Engineer: The target is a bacterial plasmid maintenance system killer protein: MIGGFRHKGLDEIHRTGKSRRIGAGHIRKCVRILQLLEAAEQPDDMNIAGFRLHGLQGNPKRWSVRVTGNYRITFGWLGENAWDVDLEDYH

The starting binder is an antibody Fv: VH: EVQLVQSGAEVKKPGSSVKVSCKASGYNFTRGFMHWVRQAPGQGLEWIGEIIVRIDTPNYNQKFKDRATLTVDKSTSTAYMELSSLRSEDTAVYYCARLLRGRKARWGLDIWGQGTLVTVSS VL: DIQMTQSPSSVSASVGDRVTITCKASQGVDDSLAWYQQKPGKSPKLLIYAANKLASGVPSRFSDSGSGTDFTLTISSLQPEDFATYFCQQLFLLPFTFGGGTKVEIK

A model of the two together, with the target as the first chain:
């Protein structure tokens, strides 16, 4: 389940399916990733072909999945919920 | 044993609706996604849509969005596909197929129902 | 929508031959590709997922190579039971489209 967003555009996509804060070429993949994250019970549920799930260094622990291009969705995890869900550009 | 068992063949008139059932057994139904795929006689496979069972959320191929309805009954581990406003070109075998998530998941449709022939004729 | 172009549409080969089937996506799908085998009157059966992973019980003569847009299913030594139609499917972006299929016939 998604507990909260760091990125306002992802929050808008999750609520409405649309956001002006996210490039049009990324919207469909973000929608899909957020649906799967909402359905997830643990971080490893995001271990999906093409998503390139991996853990990030740091405290607290975070995970990353690939959107398209250099963009990633990152999130923390507590209990059964994803927290601080963010959209990052990895250049 | 993981199984998907579909309802029997149907003959329908143009303009009517059909509802195909798909009963799942042998796995945790809420861990899966149920996909629906059809195959017209002598033709290839066409993806209709999916339903994310845990969150009760359907996603449709835009071609079918106005006519297809995907639902689940978690208490009976059964998925349903309803197609309305039937036409002769909707004559096809309709399959349900499972996608399972997680580390042990095969990211592909790994278990298929036996198929349901829907014939639309006057 | 991502278009999946499969070739050839059919192939006729002898037992023991190496058979290759190609699947081309209209845009990148990373490794989110599956292959299915369908025999006449039967449901499709998953052969390969995540572009290169064999499904349970699938013989090792089946393999896939490629990533991104170009994928190849290979049957290294064709057997009589491999007579079937083969489909690729991308699972990268909705809708999850299939290739048009390749019918493999045994001479």
């Amino acid at each position: 389940m998604i507990g909260g967003f760091r990125h306002k555009g992802l929050d808008e996509i999750h609520r409405t399916g649309k956001s002006r804060r996210i490039g049009a070429g990324h919207i469909r993949k973000c929608v899909r990733i957020l649906q799967l994250l909402e359905a997830a019970e643990q971080p490893d549920d995001m271990n999906i072909a093409g998503f390139r799930l991996h853990g990030l260094q740091g405290n607290p622990k975070r995970w990353s999945v690939r959107v398209t291009g250099n963009y990633r969705i990152t999130f923390g995890w507590l209990g059964e919920n994803a927290w601080d869900v963010d959209l990052e550009d990895y250049h | 044993e993981v199984q998907l068992v579909q309802s029997g063949a149907e003959v329908k008139k143009p303009g009517s609706s059909v509802k195909v059932s798909c009963k799942a057994s042998g796995y945790n139904f809420t861990r899966g996604f149920m996909h629906w795929v059809r195959q017209a006689p002598g033709q290839g496979l066409e993806w209709i849509g999916e339903i994310i069972v845990r969150i009760d959320t359907p996603n449709y191929n835009q071609k079918f969005k106005d006519r297809a309805t995907l639902t689940v009954d978690k208490s009976t581990s059964t998925a349903y596909m309803e197609l309305s406003s039937l036409r002769s070109e909707d004559t096809a075998v309709y399959y349900c197929a499972r996608l399972l998530r997680g580390r042990k998941a095969r990211w592909g449709l790994d278990i298929w129902g036996q198929g349901t022939l829907v014939t639309v004729s006057s | 929508d991502i278009q999946m172009t499969q070739s050839p549409s059919s192939v006729s080969a002898s037992v023991g031959d190496r058979v290759t089937i190609t699947c081309k996506a209209s845009q990148g799908v990373d490794d989110s590709l599956a292959w299915y085998q369908q025999k006449p009157g039967k449901s499709p059966k998953l052969l390969i997922y995540a572009a290169n992973k064999l499904a349970s019980g699938v013989p090792s003569r089946f393999s896939d190579s490629g990533s991104g847009t170009d994928f190849t299913l290979t049957i290294s030594s064709l057997q009589p039971e491999d007579f079937a139609t083969y489909f690729c499917q991308q699972l990268f972006l909705l809708p999850f489209t299939f290739g048009g299929g390749t019918k493999v016939e045994i001479k």

Where do they meet?

Analyst: Mainly along a target helix bearing R32, Q35, L36 and A39, and the stretch from E41 to G50. Binder residues carry H: or L: for the heavy or light chain, target residues have no prefix, and numbering is sequential along each chain. Every structure and outcome here is computed from a modeled interface, not measured.

Engineer: The first step is F to L at position L:92, in CDR-L3, where the ring only grazes K29 and T68. What happens?

Analyst: It is predicted to be helpful and becomes the template, the design that edits build on. L:L92 and L:D30 settle against G50, L:D31 against A49, and H:A105 against I48. The smaller side chain probably lets this target loop sit closer.

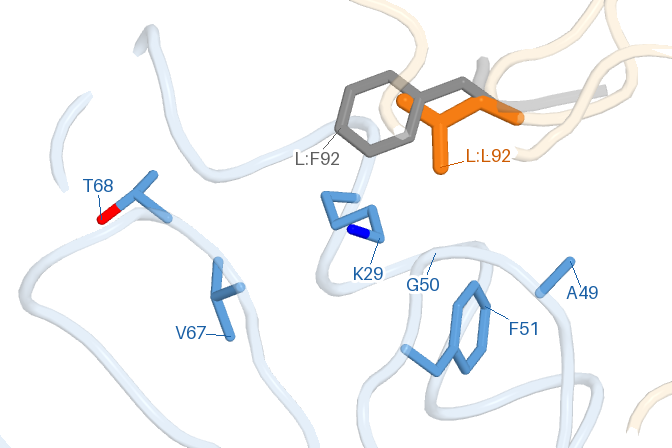
F to L at position L:92, with the old side chain gray, the new one orange, and target residues including K29, G50 and T68 blue. Only one of the repeated predictions is pictured each time, with dashes for its possible hydrogen bonds; a bond that most other predictions lack is treated as absent in the text.

Engineer: What about F to W at position H:33, the CDR-H1 residue resting on L36?

Analyst: That is expected to hurt badly. Tryptophan still reaches L36, but H:R101 loses its packing against A39, and H:A105 leaves N47 and I48. The larger ring may displace CDR-H3.

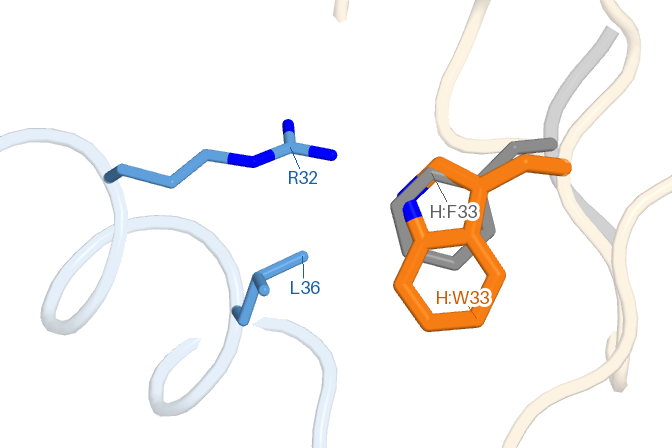
F to W at position H:33, beside target R32 and L36.

Engineer: In CDR-H2, H:I52 lies against Q35. How does I to V at position H:52 fare?

Analyst: It is predicted to be very harmful. Valine touches L36 instead, while H:W107 loses L36. Removing one methyl group seems to rearrange the packing along the helix.

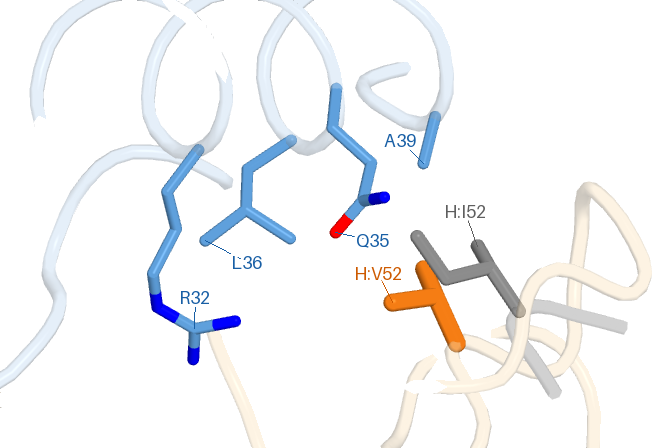
I to V at position H:52, near target Q35 and L36.

Engineer: And G to A at position H:108, a CDR-H3 residue with no lasting target contact?

Analyst: The replacement is predicted to be harmless, but is not kept. Alanine makes no lasting contact either, and gains and losses elsewhere apparently balance.

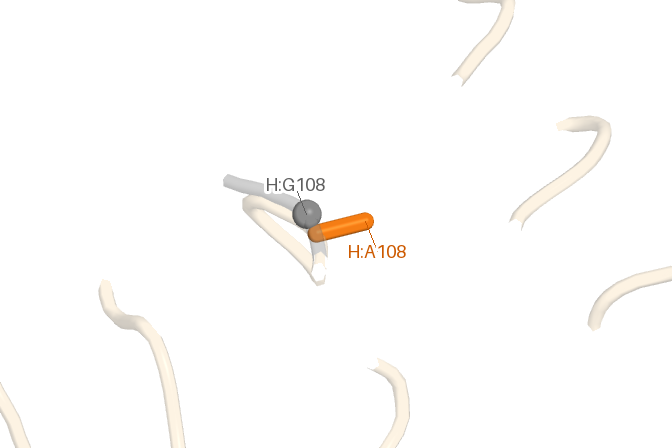
G to A at position H:108, with no target residue close enough to show.

Engineer: Next come R to V at position H:54 and D to N at position L:31. The CDR-H2 arginine touches A39, hydrogen-bonds to its backbone and pairs with E41. The CDR-L1 aspartate touches A49 and bonds to the G50 backbone.

Analyst: Together they are expected to hurt greatly. Valine keeps only the A39 packing, and asparagine just brushes G50. The lost salt bridge is a plausible cause, though this step cannot separate the replacements.

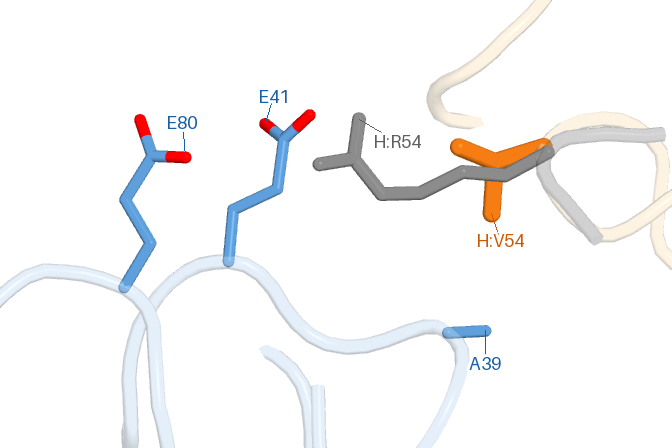
R to V at position H:54, near target A39, E41 and E80.

Engineer: Suppose that arginine on A39 and E41 changes from R to A at position H:54, alongside K to Y at position H:104, where lysine skims N47?

Analyst: The pair is predicted to be very harmful. Neither new residue holds a contact, the binder shifts, and H:R31 and H:R101 lose salt bridges to E41 and D45, respectively. H:R54 may help anchor the orientation, but both replacements could contribute.

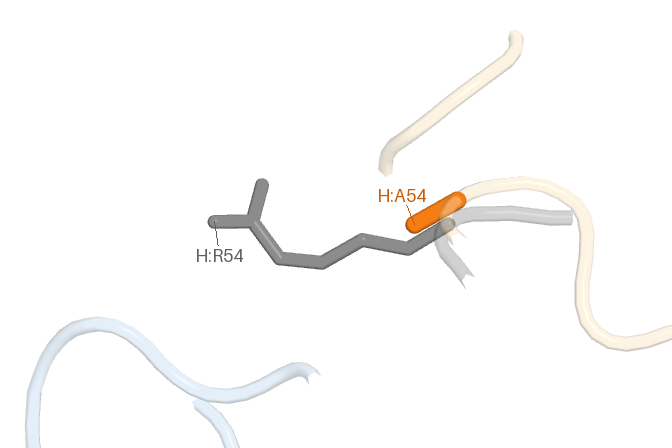
R to A at position H:54, with the old binder laid onto the new pose and no target residue close enough to show.

Engineer: Now take R to L at position H:101 with F to Y at position L:96. The CDR-H3 arginine lies against A39 and D45, bonding to the former's backbone and pairing with the latter's charge. The CDR-L3 phenylalanine rests on R32.

Analyst: This combination is expected to help, and both replacements enter the template. Leucine fits against A39, D45 and I48, while tyrosine hydrogen-bonds to R32. H:R54 also gains a salt bridge to E80, and H:R103 meets D44. Nonpolar packing and the new bonds may outweigh the lost charge pair, though neither replacement can take sole credit.

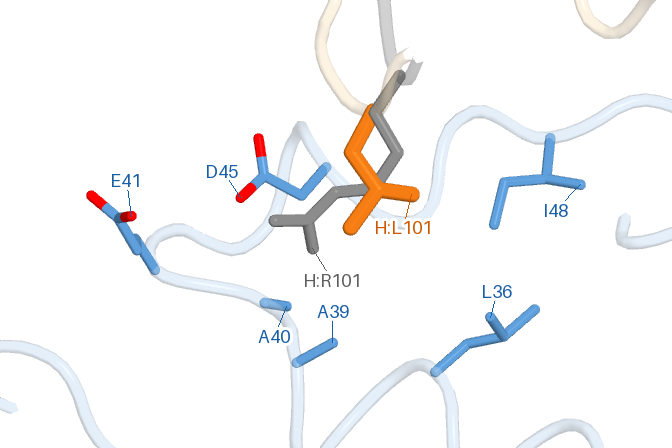
R to L at position H:101, among target residues including A39, D45 and I48.

Engineer: What of K to N at position H:104, which now has no stable contact?

Analyst: It is predicted to be harmless, and the template stands. Asparagine also stays clear of the target, which probably explains the indifference.

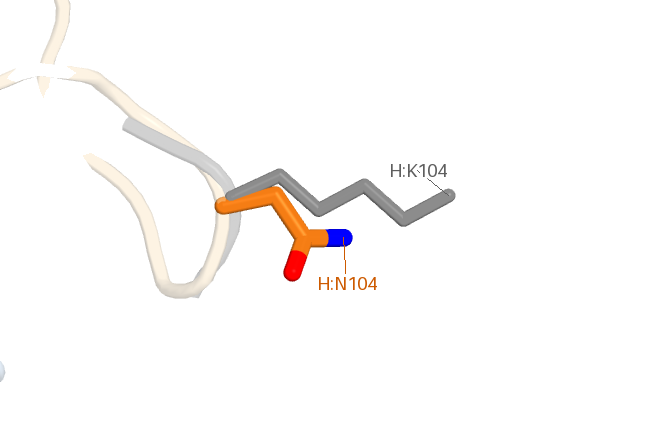
K to N at position H:104, with no target residue near enough to draw.

Engineer: H:K104 stays, then. What about Y to R at position L:96, where tyrosine bonds to R32?

Analyst: That is expected to hurt severely. A positive charge now sits beside R32, so repulsion probably replaces the hydrogen bond.

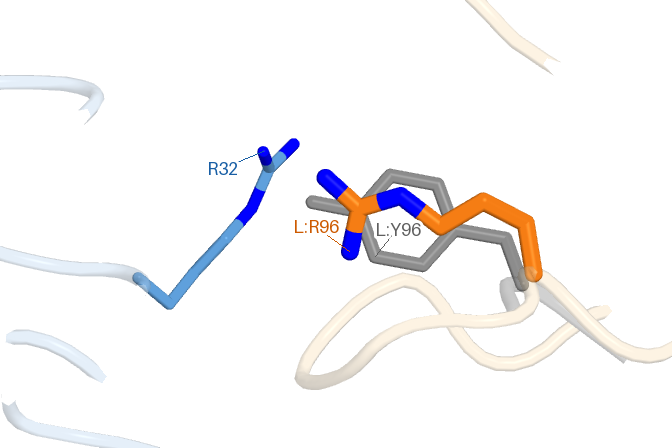
Y to R at position L:96, beside target R32.

Engineer: Consider R to Y at position H:54. The arginine currently touches M1, bonds to the A39 backbone, and pairs with E41 and E80.

Analyst: This replacement alone is predicted to be very harmful. Tyrosine retains only M1, and H:R31 and H:R103 each lose a salt bridge too. The acidic patch appears to need a long, positively charged partner.

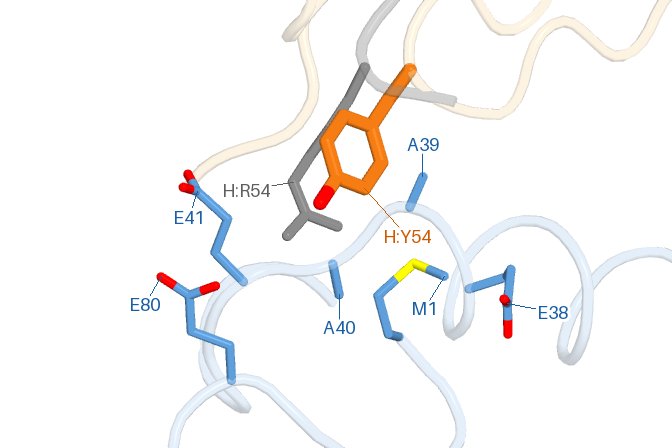
R to Y at position H:54, near target M1, A39, E41 and E80.

Engineer: Returning to the hydrogen bond with R32, how does Y to Q at position L:96 compare?

Analyst: It is predicted to be harmless, although tyrosine stays. Glutamine hardly reaches R32, suggesting that avoiding a positive charge here matters more than keeping the bond.

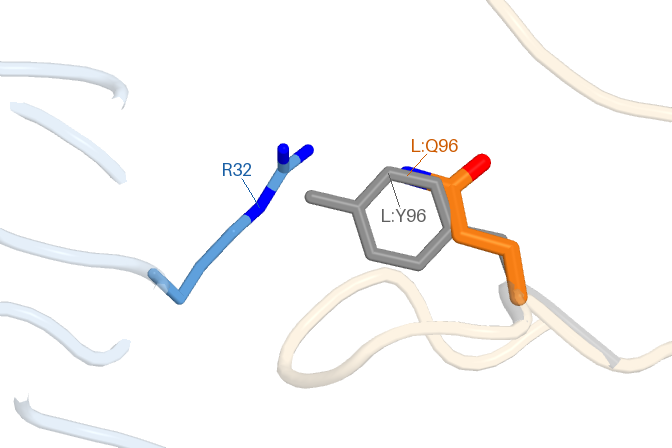
Y to Q at position L:96, beside target R32.

Engineer: And R to I at position H:103, where CDR-H3 touches D44 and forms a salt bridge with it?

Analyst: It is expected neither to help nor to hurt, and is not adopted. Isoleucine still lies against D44, so this charge pair looks dispensable.

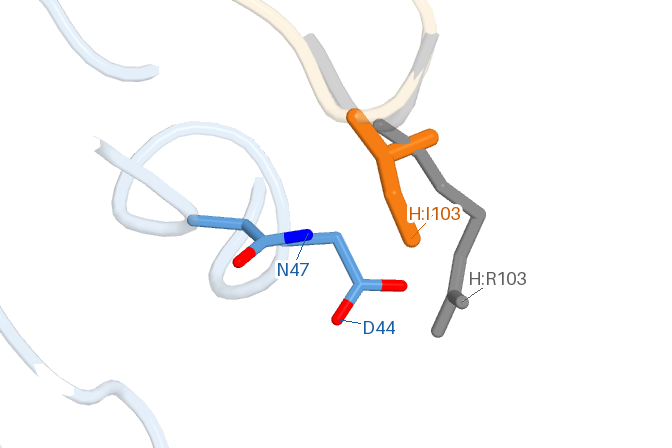
R to I at position H:103, near target D44 and N47.

Engineer: L:D31 touches A49 and bonds to the G50 backbone. What does D to I at position L:31 do?

Analyst: The step is predicted to be harmless, leaving the template unchanged. Isoleucine keeps A49 without the hydrogen bond, so packing may suffice here.

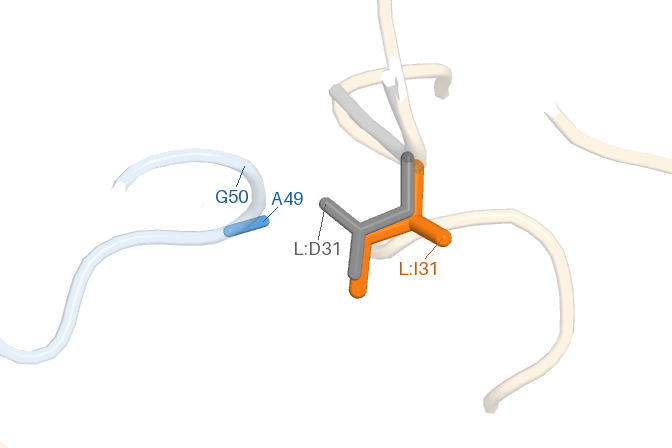
D to I at position L:31, beside target A49 and G50.

Engineer: Then G to A at position H:108 comes with S to A at position L:32. The glycine has no lasting contact, while the CDR-L1 serine touches A49 and bonds to the A49 and G50 backbones.

Analyst: Jointly they are predicted to be harmless, and neither is carried forward. L:A32 still touches A49, but the serine's bonds disappear, as does the one from H:R54 to A39. These backbone bonds seem to add little overall.

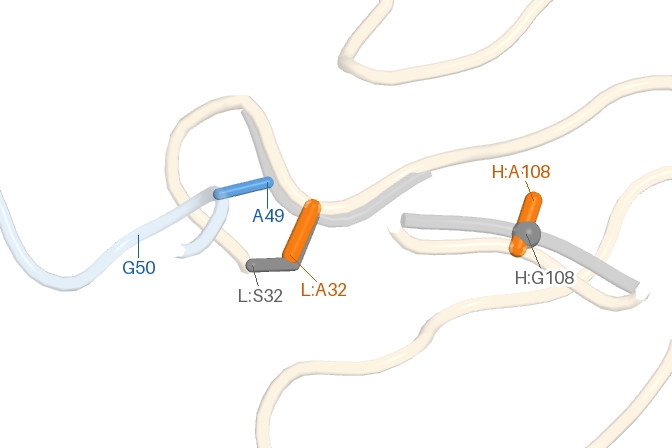
S to A at position L:32 and G to A at position H:108, with target A49 and G50.

Engineer: What about D to T at position L:31, again replacing the aspartate on A49 and G50?

Analyst: Little change is expected, so aspartate remains. Threonine keeps the G50 bond but gives up A49, while L:L92 reaches F51. This position apparently has more than one way to meet the loop.

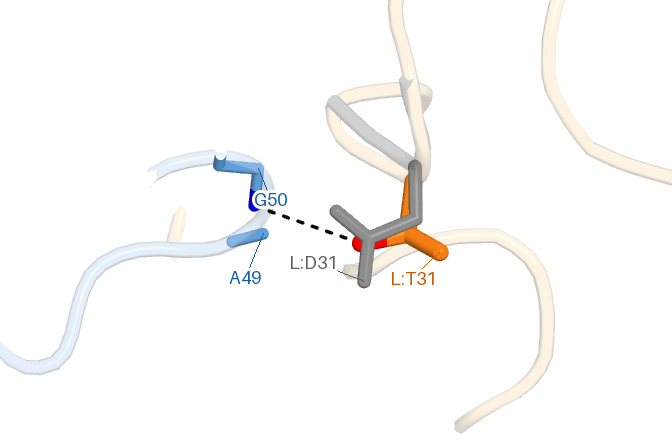
D to T at position L:31, beside target A49 and G50.

Engineer: How about R to W at position H:54 with G to N at position H:102? The arginine engages M1, A39, E41 and E80, and the CDR-H3 glycine brushes D44, D45 and N47.

Analyst: They are expected to hurt greatly. The binder cannot be placed reliably, so there are no new contacts to explain the result. It fits the other losses of H:R54, though replacing the flexible glycine may also matter.

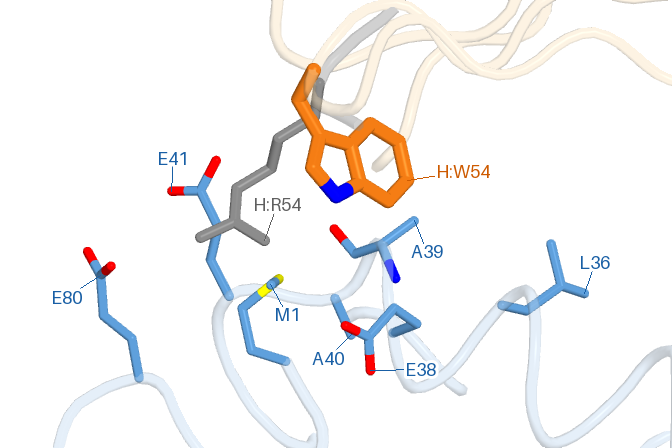
R to W at position H:54, with the variant laid onto the template's pose near target M1, A39, E41 and E80.

Engineer: Which design comes out best overall?

Analyst: The template carrying L:L92, H:L101 and L:Y96, which is predicted to bind far better than the start: VH: EVQLVQSGAEVKKPGSSVKVSCKASGYNFTRGFMHWVRQAPGQGLEWIGEIIVRIDTPNYNQKFKDRATLTVDKSTSTAYMELSSLRSEDTAVYYCARLLLGRKARWGLDIWGQGTLVTVSS VL: DIQMTQSPSSVSASVGDRVTITCKASQGVDDSLAWYQQKPGKSPKLLIYAANKLASGVPSRFSDSGSGTDFTLTISSLQPEDFATYFCQQLLLLPYTFGGGTKVEIK

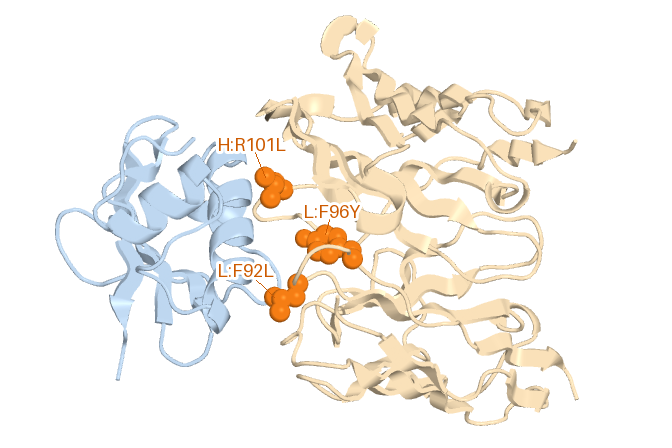
The whole final complex, with the target pale blue, the binder pale orange, and side chains that differ from the start as orange spheres.

Engineer: So what does this target want from a binder?

Analyst: The predictions favor arginine at H:54, facing E41 and E80, and closely sized nonpolar residues against the helix: H:F33 on L36 and H:I52 on Q35. They also favor leucine at L:92 against G50 and, as a pair, leucine at H:101 and tyrosine at L:96, where neutral glutamine also serves.

Positions L:31, L:32, H:103, H:104 and H:108 tolerate some variation. The things to avoid are removing H:R54, enlarging H:F33 to tryptophan, trimming H:I52 to valine, and placing a positive charge at L:96 beside R32.